The binder covered a mixed surface on its target, a 2'-5' RNA ligase family protein: the strand at the N-terminus, neighbouring strands bearing histidine and tyrosine, and a hydrophobic stretch of loop and helix near the C-terminus.

Target sequence: MYLVHTHLELPSGEELPQNIRALVRSAIVSRDLVEHVAVHPTPPSHLTLGFYLLTESLDEAEERAVRVCHRLLCDVPQLATARLTGAGVPLMPLAFAPHRVD

Starting minibinder: GKIKEYILLDKDGNIIKATLTEKDDDYEIKFVFPNGSVQTLYMPKDPKKVIMAKIFDGKTYEQIFEKKGDKIFLKLKKDNDEIIYELVQ

Structure prediction before any mutation:
Amino acid sequence: MYLVHTHLELPSGEELPQNIRALVRSAIVSRDLVEHVAVHPTPPSHLTLGFYLLTESLDEAEERAVRVCHRLLCDVPQLATARLTGAGVPLMPLAFAPHRVD
Amino acid sequence: GKIKEYILLDKDGNIIKATLTEKDDDYEIKFVFPNGSVQTLYMPKDPKKVIMAKIFDGKTYEQIFEKKGDKIFLKLKKDNDEIIYELVQ
Repeated sequence: MYLVHTHLELPSGEELPQNIRALVRSAIVSRDLVEHVAVHPTPPSHLTLGFYLLTESLDEAEERAVRVCHRLLCDVPQLATARLTGAGVPLMPLAFAPHRVD
Repeated sequence: GKIKEYILLDKDGNIIKATLTEKDDDYEIKFVFPNGSVQTLYMPKDPKKVIMAKIFDGKTYEQIFEKKGDKIFLKLKKDNDEIIYELVQ
């Protein structure tokens, strides 16, 4: 099972609703083929979605995460003005630091 | 939500602190690294194996959460370098 993050940003002066987690989760449909969606708001205007996907490859997982994210922008009115600012895998930075010695 | 604290300890004694907070249908997991960096994930309550992988600049980066029996492991790979953590309460 692959995990892919997408990052959404609302325009300046707009805020995420308090129930954004419920709104996003209720908007996921069975044809999205999403095993689980994690919702990480960073108030007031930043939203990270974590998509858990059963795909044959990472490339397929990334493509599906972006496709589902764009559909959510169309189907969730509270996200209609949001922009997809990035998509990728949440890697832990410490393990990849080249010269950290402790 | 209940809060649980864990330590991830590698073979060299490096420590990542993990705080698990139970939400409605997932866990919020906050990782605090030795350099003070923080990462937050929301994970299904029964994850068998979760793969986070990326090829960047010709290098393969992998983070794998895997449950083996009652134990949860985090494997970090960069090319041929590998670190395996066990969550210990």

All structures and binding effects described here were computed, and none is an experimental finding.

At the outset, binder strand 5 paired with the target's N-terminal strand, while strand 4 lay against target H36, A38, H40 and Y52. Side chains from across the binder's sheet met the hydrophobic stretch from V89 to F96, and a binder loop reached target R25. Each replacement was made in the parent sequence, meaning the best design up to that round.

## Round 1: Q63->V

The binder was modified through Q63->V, and its predicted affinity for the target fell. From strand 6, the glutamine had hydrogen-bonded to the backbone of target P90 and M92 and rested against L91, M92 and F96. Valine is shorter and has no amide for such bonds, a plausible cause, although the variant could not be placed reliably on the target.

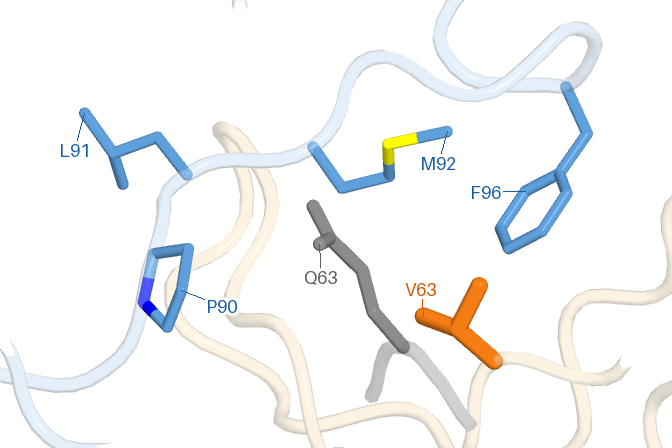
Q63->V beside target P90, L91, M92 and F96, with the old side chain in gray, the new one in orange and target residues in blue. Throughout, dashed lines are the polar contacts of just the one model drawn; some don't hold up in repeat predictions, and the text doesn't count them.

## Round 2: Y42->D

Here Y42->D was examined, and modelled binding was greatly enhanced by it. The tyrosine, on strand 4, had leaned on target A38 and H40. Aspartate kept the H40 contact and the backbone hydrogen bond to target Y52, and a small acid may suit a histidine neighbour better than a bulky ring does. Further off, binder N35 gained a hydrogen bond to the backbone of target L94, while binder F31 and F33 let go of target M92. This variant became the parent sequence.

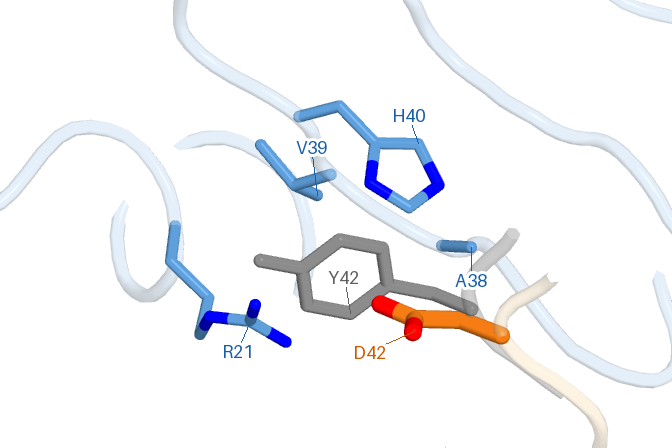
Y42->D with target R21, A38, V39 and H40.

## Round 3: E62->D

The binder bearing E62->D was predicted to engage the target far less tightly than the parent sequence did. The strand 6 glutamate had only grazed target L91 and F96, and the variant had no dependable binding position, so contacts do not explain the loss. Aspartate is a poorer strand former and may have unsettled the sheet here.

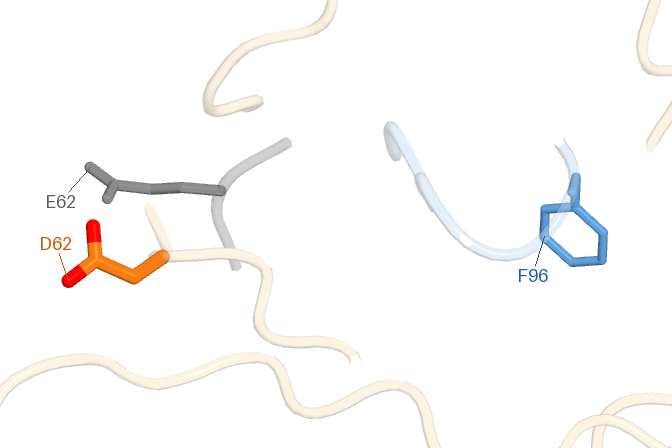
E62->D near target F96.

## Round 4: I51->G

Once I51->G was introduced, the computed interaction weakened sharply. On strand 5, the isoleucine had paired its backbone with target M1 and L3 and laid its side chain on Y2. No convincing complex emerged with glycine. Glycine can make the same backbone bonds in principle, but it would leave Y2 uncovered and probably loosen the pairing strand.

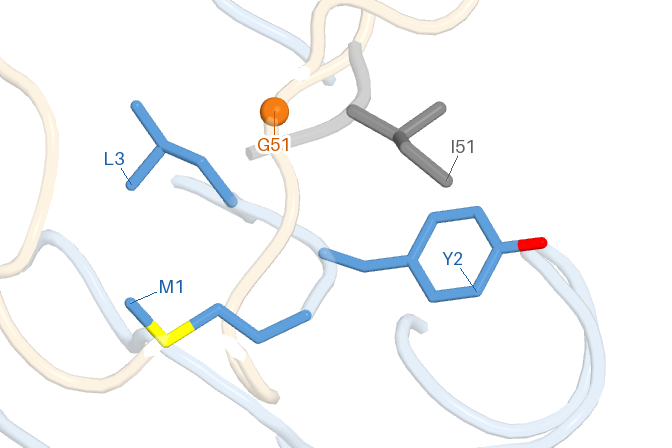
I51->G laid onto the earlier design's pose, with target M1, Y2 and L3.

## Round 5: Q63->M

Against the parent sequence, the Q63->M variant lost heavily on predicted affinity. By now the glutamine only brushed target L91 and F96, so the hydrogen bonds seen at the start cannot account for this result, and the variant's placement was uncertain. With both valine and methionine disfavoured, the polar amide seemed to matter in a way the contacts did not reveal.

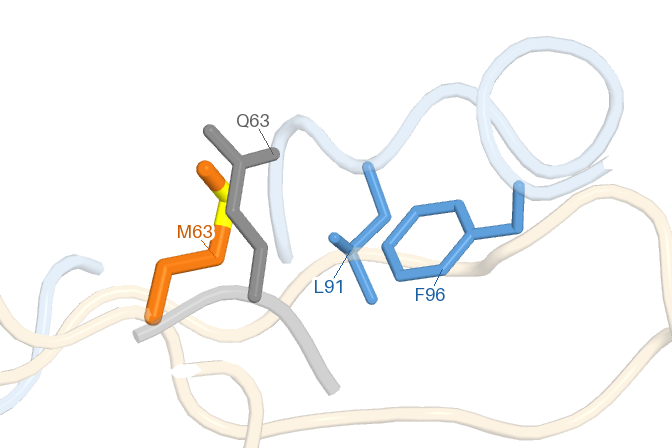
Q63->M superimposed on the earlier design's pose, with target L91 and F96.

## Round 6: P47->W

The binder was altered through P47->W, and its expected affinity rose. This loop position made only glancing contact with target M1, whether proline or tryptophan. The gains lay elsewhere: binder F33 returned to target M92, binder K54 hydrogen-bonded to the backbone of target L91, and binder Q63 settled against that same leucine. The effect was probably indirect, perhaps a change in how the loop seated the sheet. The replacement was carried forward.

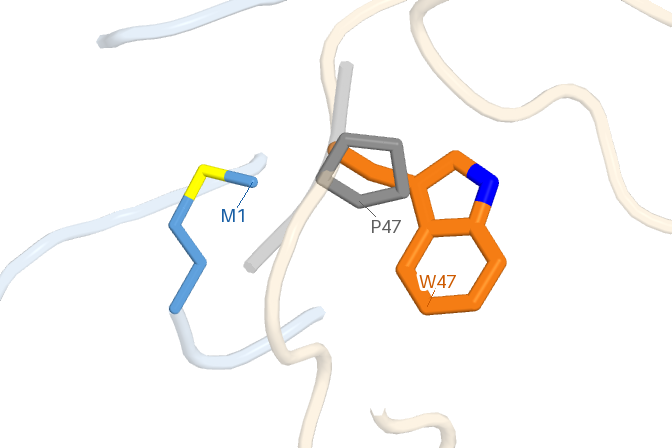
P47->W near target M1.

## Round 7: F73->Y

This round examined F73->Y, and predicted binding was essentially unaffected. Neither ring made lasting contact with the target from this strand 7 position, so the added hydroxyl had no evident partner there. A new contact between binder S37 and target A95 brought no clear benefit, and the phenylalanine stayed.

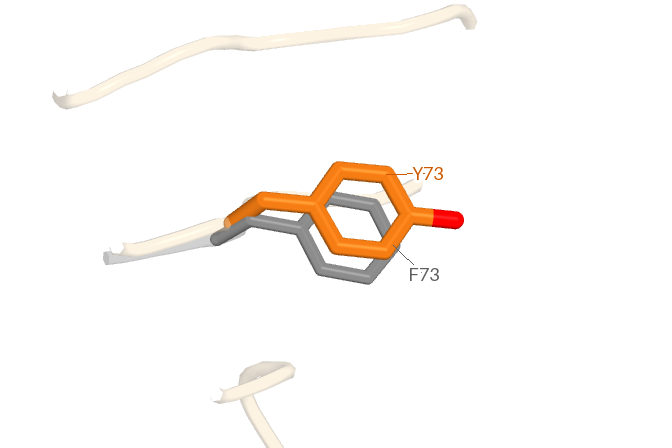
F73->Y, with no target residue close enough to be drawn.

## Round 8: P44->K

The binder bearing P44->K held the target less tightly in the model than the parent sequence did. Proline, on strand 4, had sat against target H36 and Y52. Lysine kept both and also reached target M1 and E35, but binder D26 lost target H36, and binder Q39 and L41 lost target P90. Proline's rigidity may have kept these neighbours aligned, which would outweigh the extra reach.

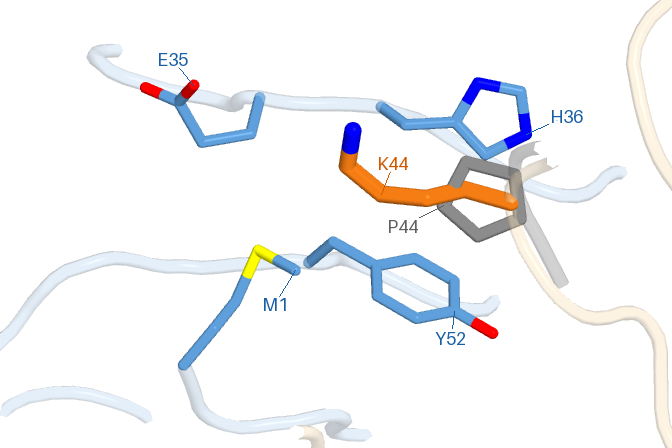
P44->K among target M1, E35, H36 and Y52.

## Round 9: Q39->D

Once Q39->D was introduced, the predicted interaction became much weaker. The strand 4 glutamine had hydrogen-bonded to the backbone of target P90 and lain against M92, whereas aspartate merely skimmed L91. The likely trouble is that a carboxylate cannot donate a hydrogen bond to a backbone carbonyl and is costly to bury beside hydrophobic residues.

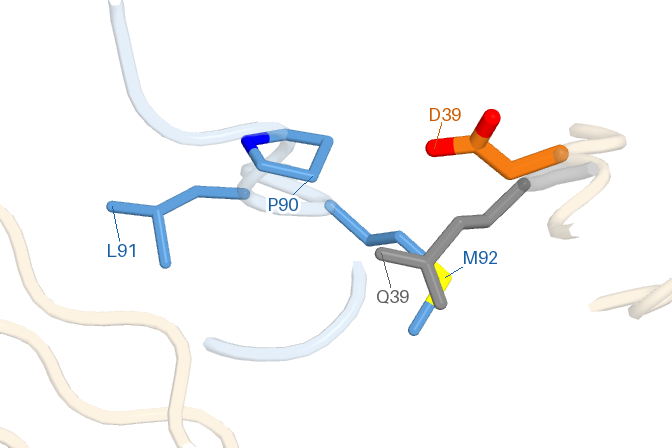
Q39->D with target P90, L91 and M92.

## Round 10: M52->V

Compared with the parent sequence, the M52->V variant lost by a wide margin on computed affinity. Both side chains touched target L3, V89 and P90 from strand 5, though binder K54 lost its hydrogen bond to the backbone of target L91. Long, flexible methionine presumably filled this hydrophobic patch more completely than short, branched valine could.

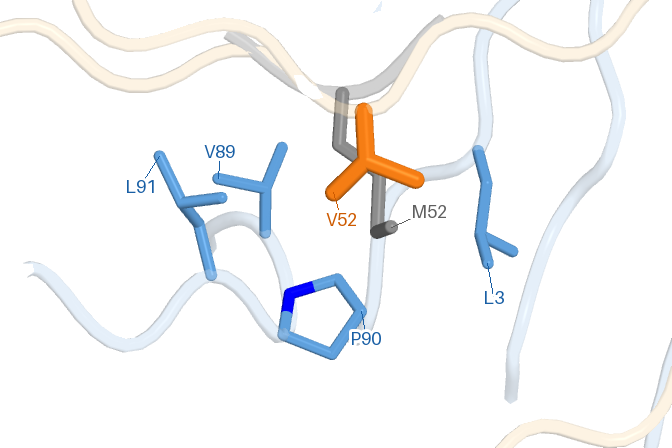
M52->V against target L3, V89, P90 and L91.

## Round 11: M43->P

The binder was changed through M43->P, and its modelled affinity fell steeply. Methionine had hardly met target Y52. Proline pressed against it, but the binder shifted on the target, separating binder L41 from target P90 and breaking the bond from binder N35 to target L94. Proline lacks a backbone NH and restricts the chain, so at this position it probably distorted strand 4.

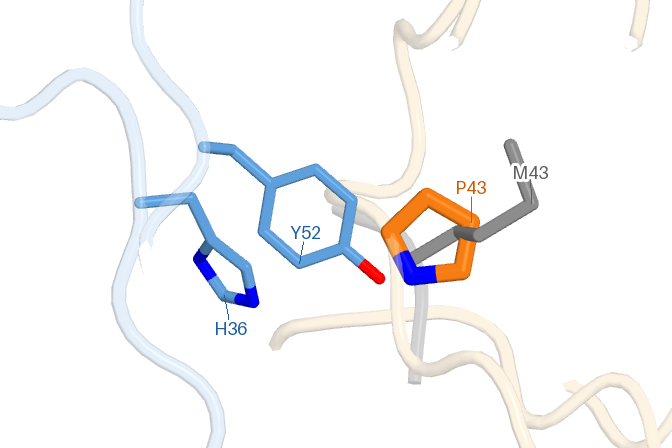
M43->P beside target H36 and Y52.

## Round 12: D42->S

Here D42->S was tested, and predicted binding was diminished by it. Serine preserved the backbone hydrogen bond to target Y52 but gave up the contacts that aspartate was then making with target A38 and H40. Smallness alone therefore seemed insufficient, and aspartate's charge or slightly longer reach probably contributed.

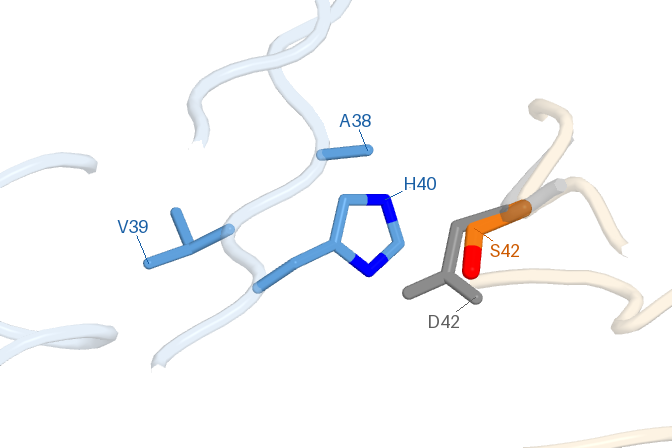
D42->S with target A38, V39 and H40.

## Round 13: L76->M

The binder bearing L76->M was predicted to engage the target more tightly than the parent sequence did. From strand 7, leucine had contacted target F96, while methionine covered both A95 and F96, probably because an unbranched chain could follow the helix surface further. Binder N35 and K54 also gained hydrogen bonds to the backbone of target A97 and V89, respectively, although binder F33 left target M92. The methionine joined D42 and W47 in the parent sequence.

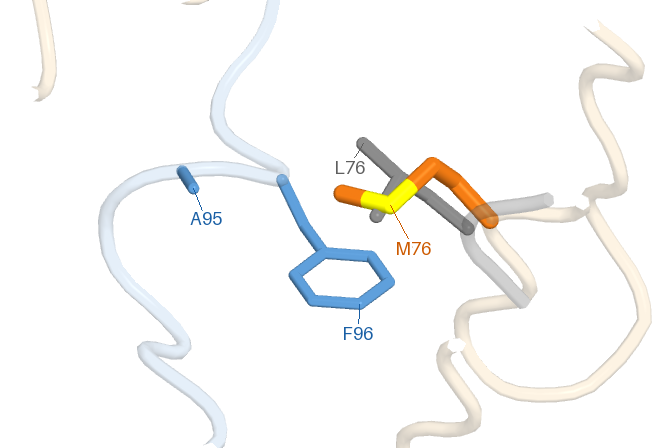
L76->M against target A95 and F96.

## Round 14: K49->Y

With K49->Y in place, the computed interaction weakened. Both residues paired with target M1 through the backbone of strand 5, and the contacts offer no explanation for the difference. The lysine was kept.

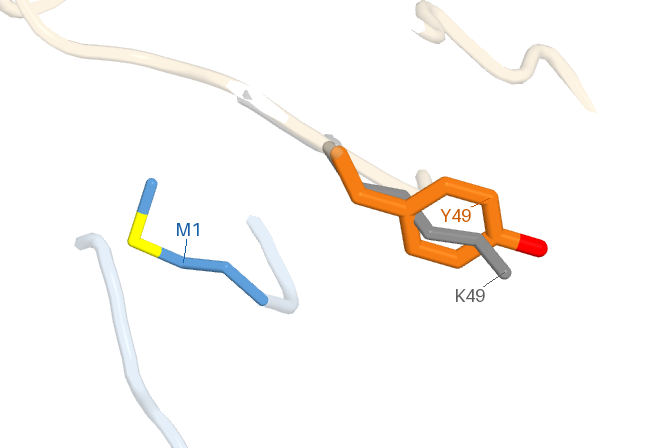
K49->Y beside target M1.

## Round 15: D25->Q

Against the parent sequence, the D25->Q variant roughly tied on predicted affinity. The loop aspartate had formed a salt bridge with target R25, and glutamine stayed against the arginine with a hydrogen bond instead. A neutral polar partner apparently served about as well as a charged one, and the parent sequence was left unchanged.

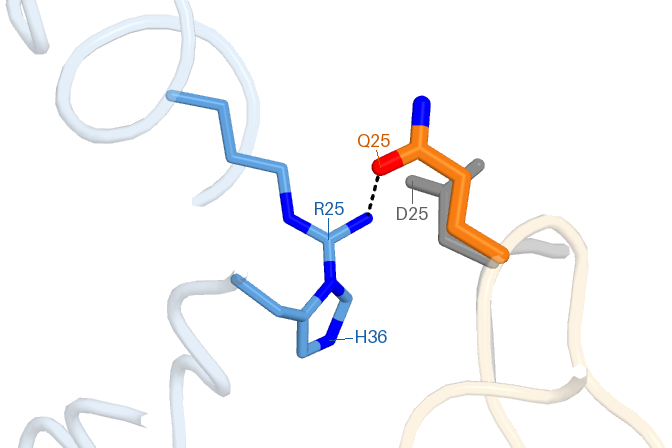
D25->Q with target R25 and H36.

## Round 16: M52->V

The binder, now carrying M76, was again modified through M52->V, and its expected affinity fell sharply. Valine touched target L3, V89, P90 and L91, as methionine had, but binder Q39 lost target M92 and binder N35 lost its bond to target A97. A new salt bridge from binder D25 to target R21 did not compensate. Seeing this in two backgrounds supports the idea that the patch needs a longer side chain.

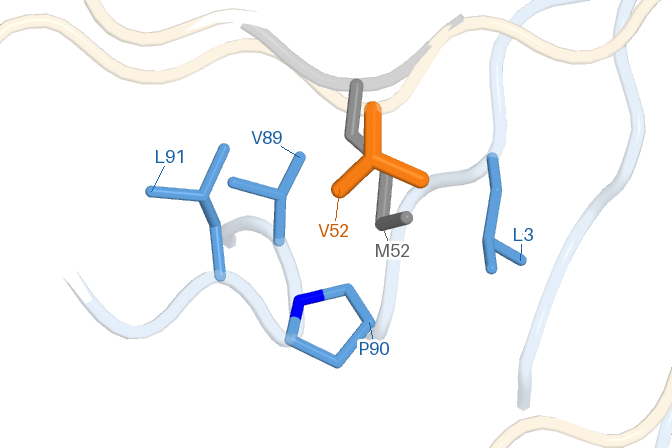
M52->V with target L3, V89, P90 and L91.

## Round 17: D42->Y

Here the reversion D42->Y was examined, and modelled binding was greatly diminished by it. Tyrosine retained the contact with target H40 and the backbone bond to target Y52. All that disappeared was a close approach of like charges, binder K23 and target R21, so the contacts do not explain the drop. The result nevertheless agreed with round 2, and aspartate stayed.

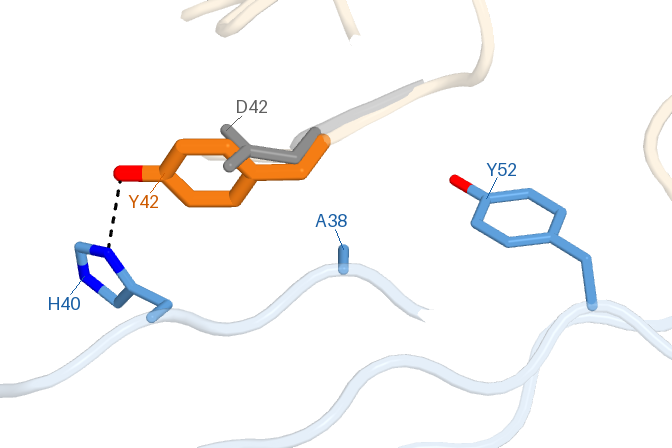
D42->Y beside target A38, H40 and Y52.

## The resulting design and what the target favours

The best design came from round 13 and combined Y42->D, P47->W and L76->M. It was predicted to bind far better than the starting design, with a confidently modelled interface.

Final sequence: GKIKEYILLDKDGNIIKATLTEKDDDYEIKFVFPNGSVQTLDMPKDWKKVIMAKIFDGKTYEQIFEKKGDKIFLKMKKDNDEIIYELVQ

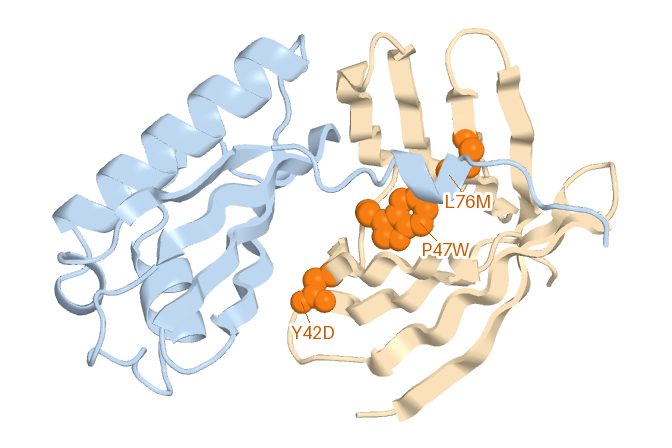
The whole final complex, with the target in pale blue, the binder in pale orange and the side chains that differ from the start as orange spheres.

The predictions favour a binder that pairs strand 5 with the target's N-terminal strand and backs that pairing with substantial hydrophobic side chains: isoleucine at 51 over target Y2, and methionine at 52 against target L3 and V89 to L91. Along the target's hydrophobic stretch, they favour methionine at 76 over A95 and F96, together with hydrogen-bond donors for the exposed backbone. Binder Q39, N35 and K54 filled that role, though only Q39 was tested.

Beside target H40, binder position 42 did best as aspartate, ahead of serine and far ahead of tyrosine. Opposite target R25, either aspartate or glutamine served at position 25. Tryptophan at 47, lysine at 49, glutamate at 62 and glutamine at 63 were also preferred over the alternatives tried, for reasons their own contacts left unclear.

The replacements to avoid, on these predictions, are glycine at 51, valine at 52, aspartate at 39 or 62, and valine or methionine at 63. Proline depended on its place in strand 4: it was worth keeping at 44 and strongly disfavoured at 43.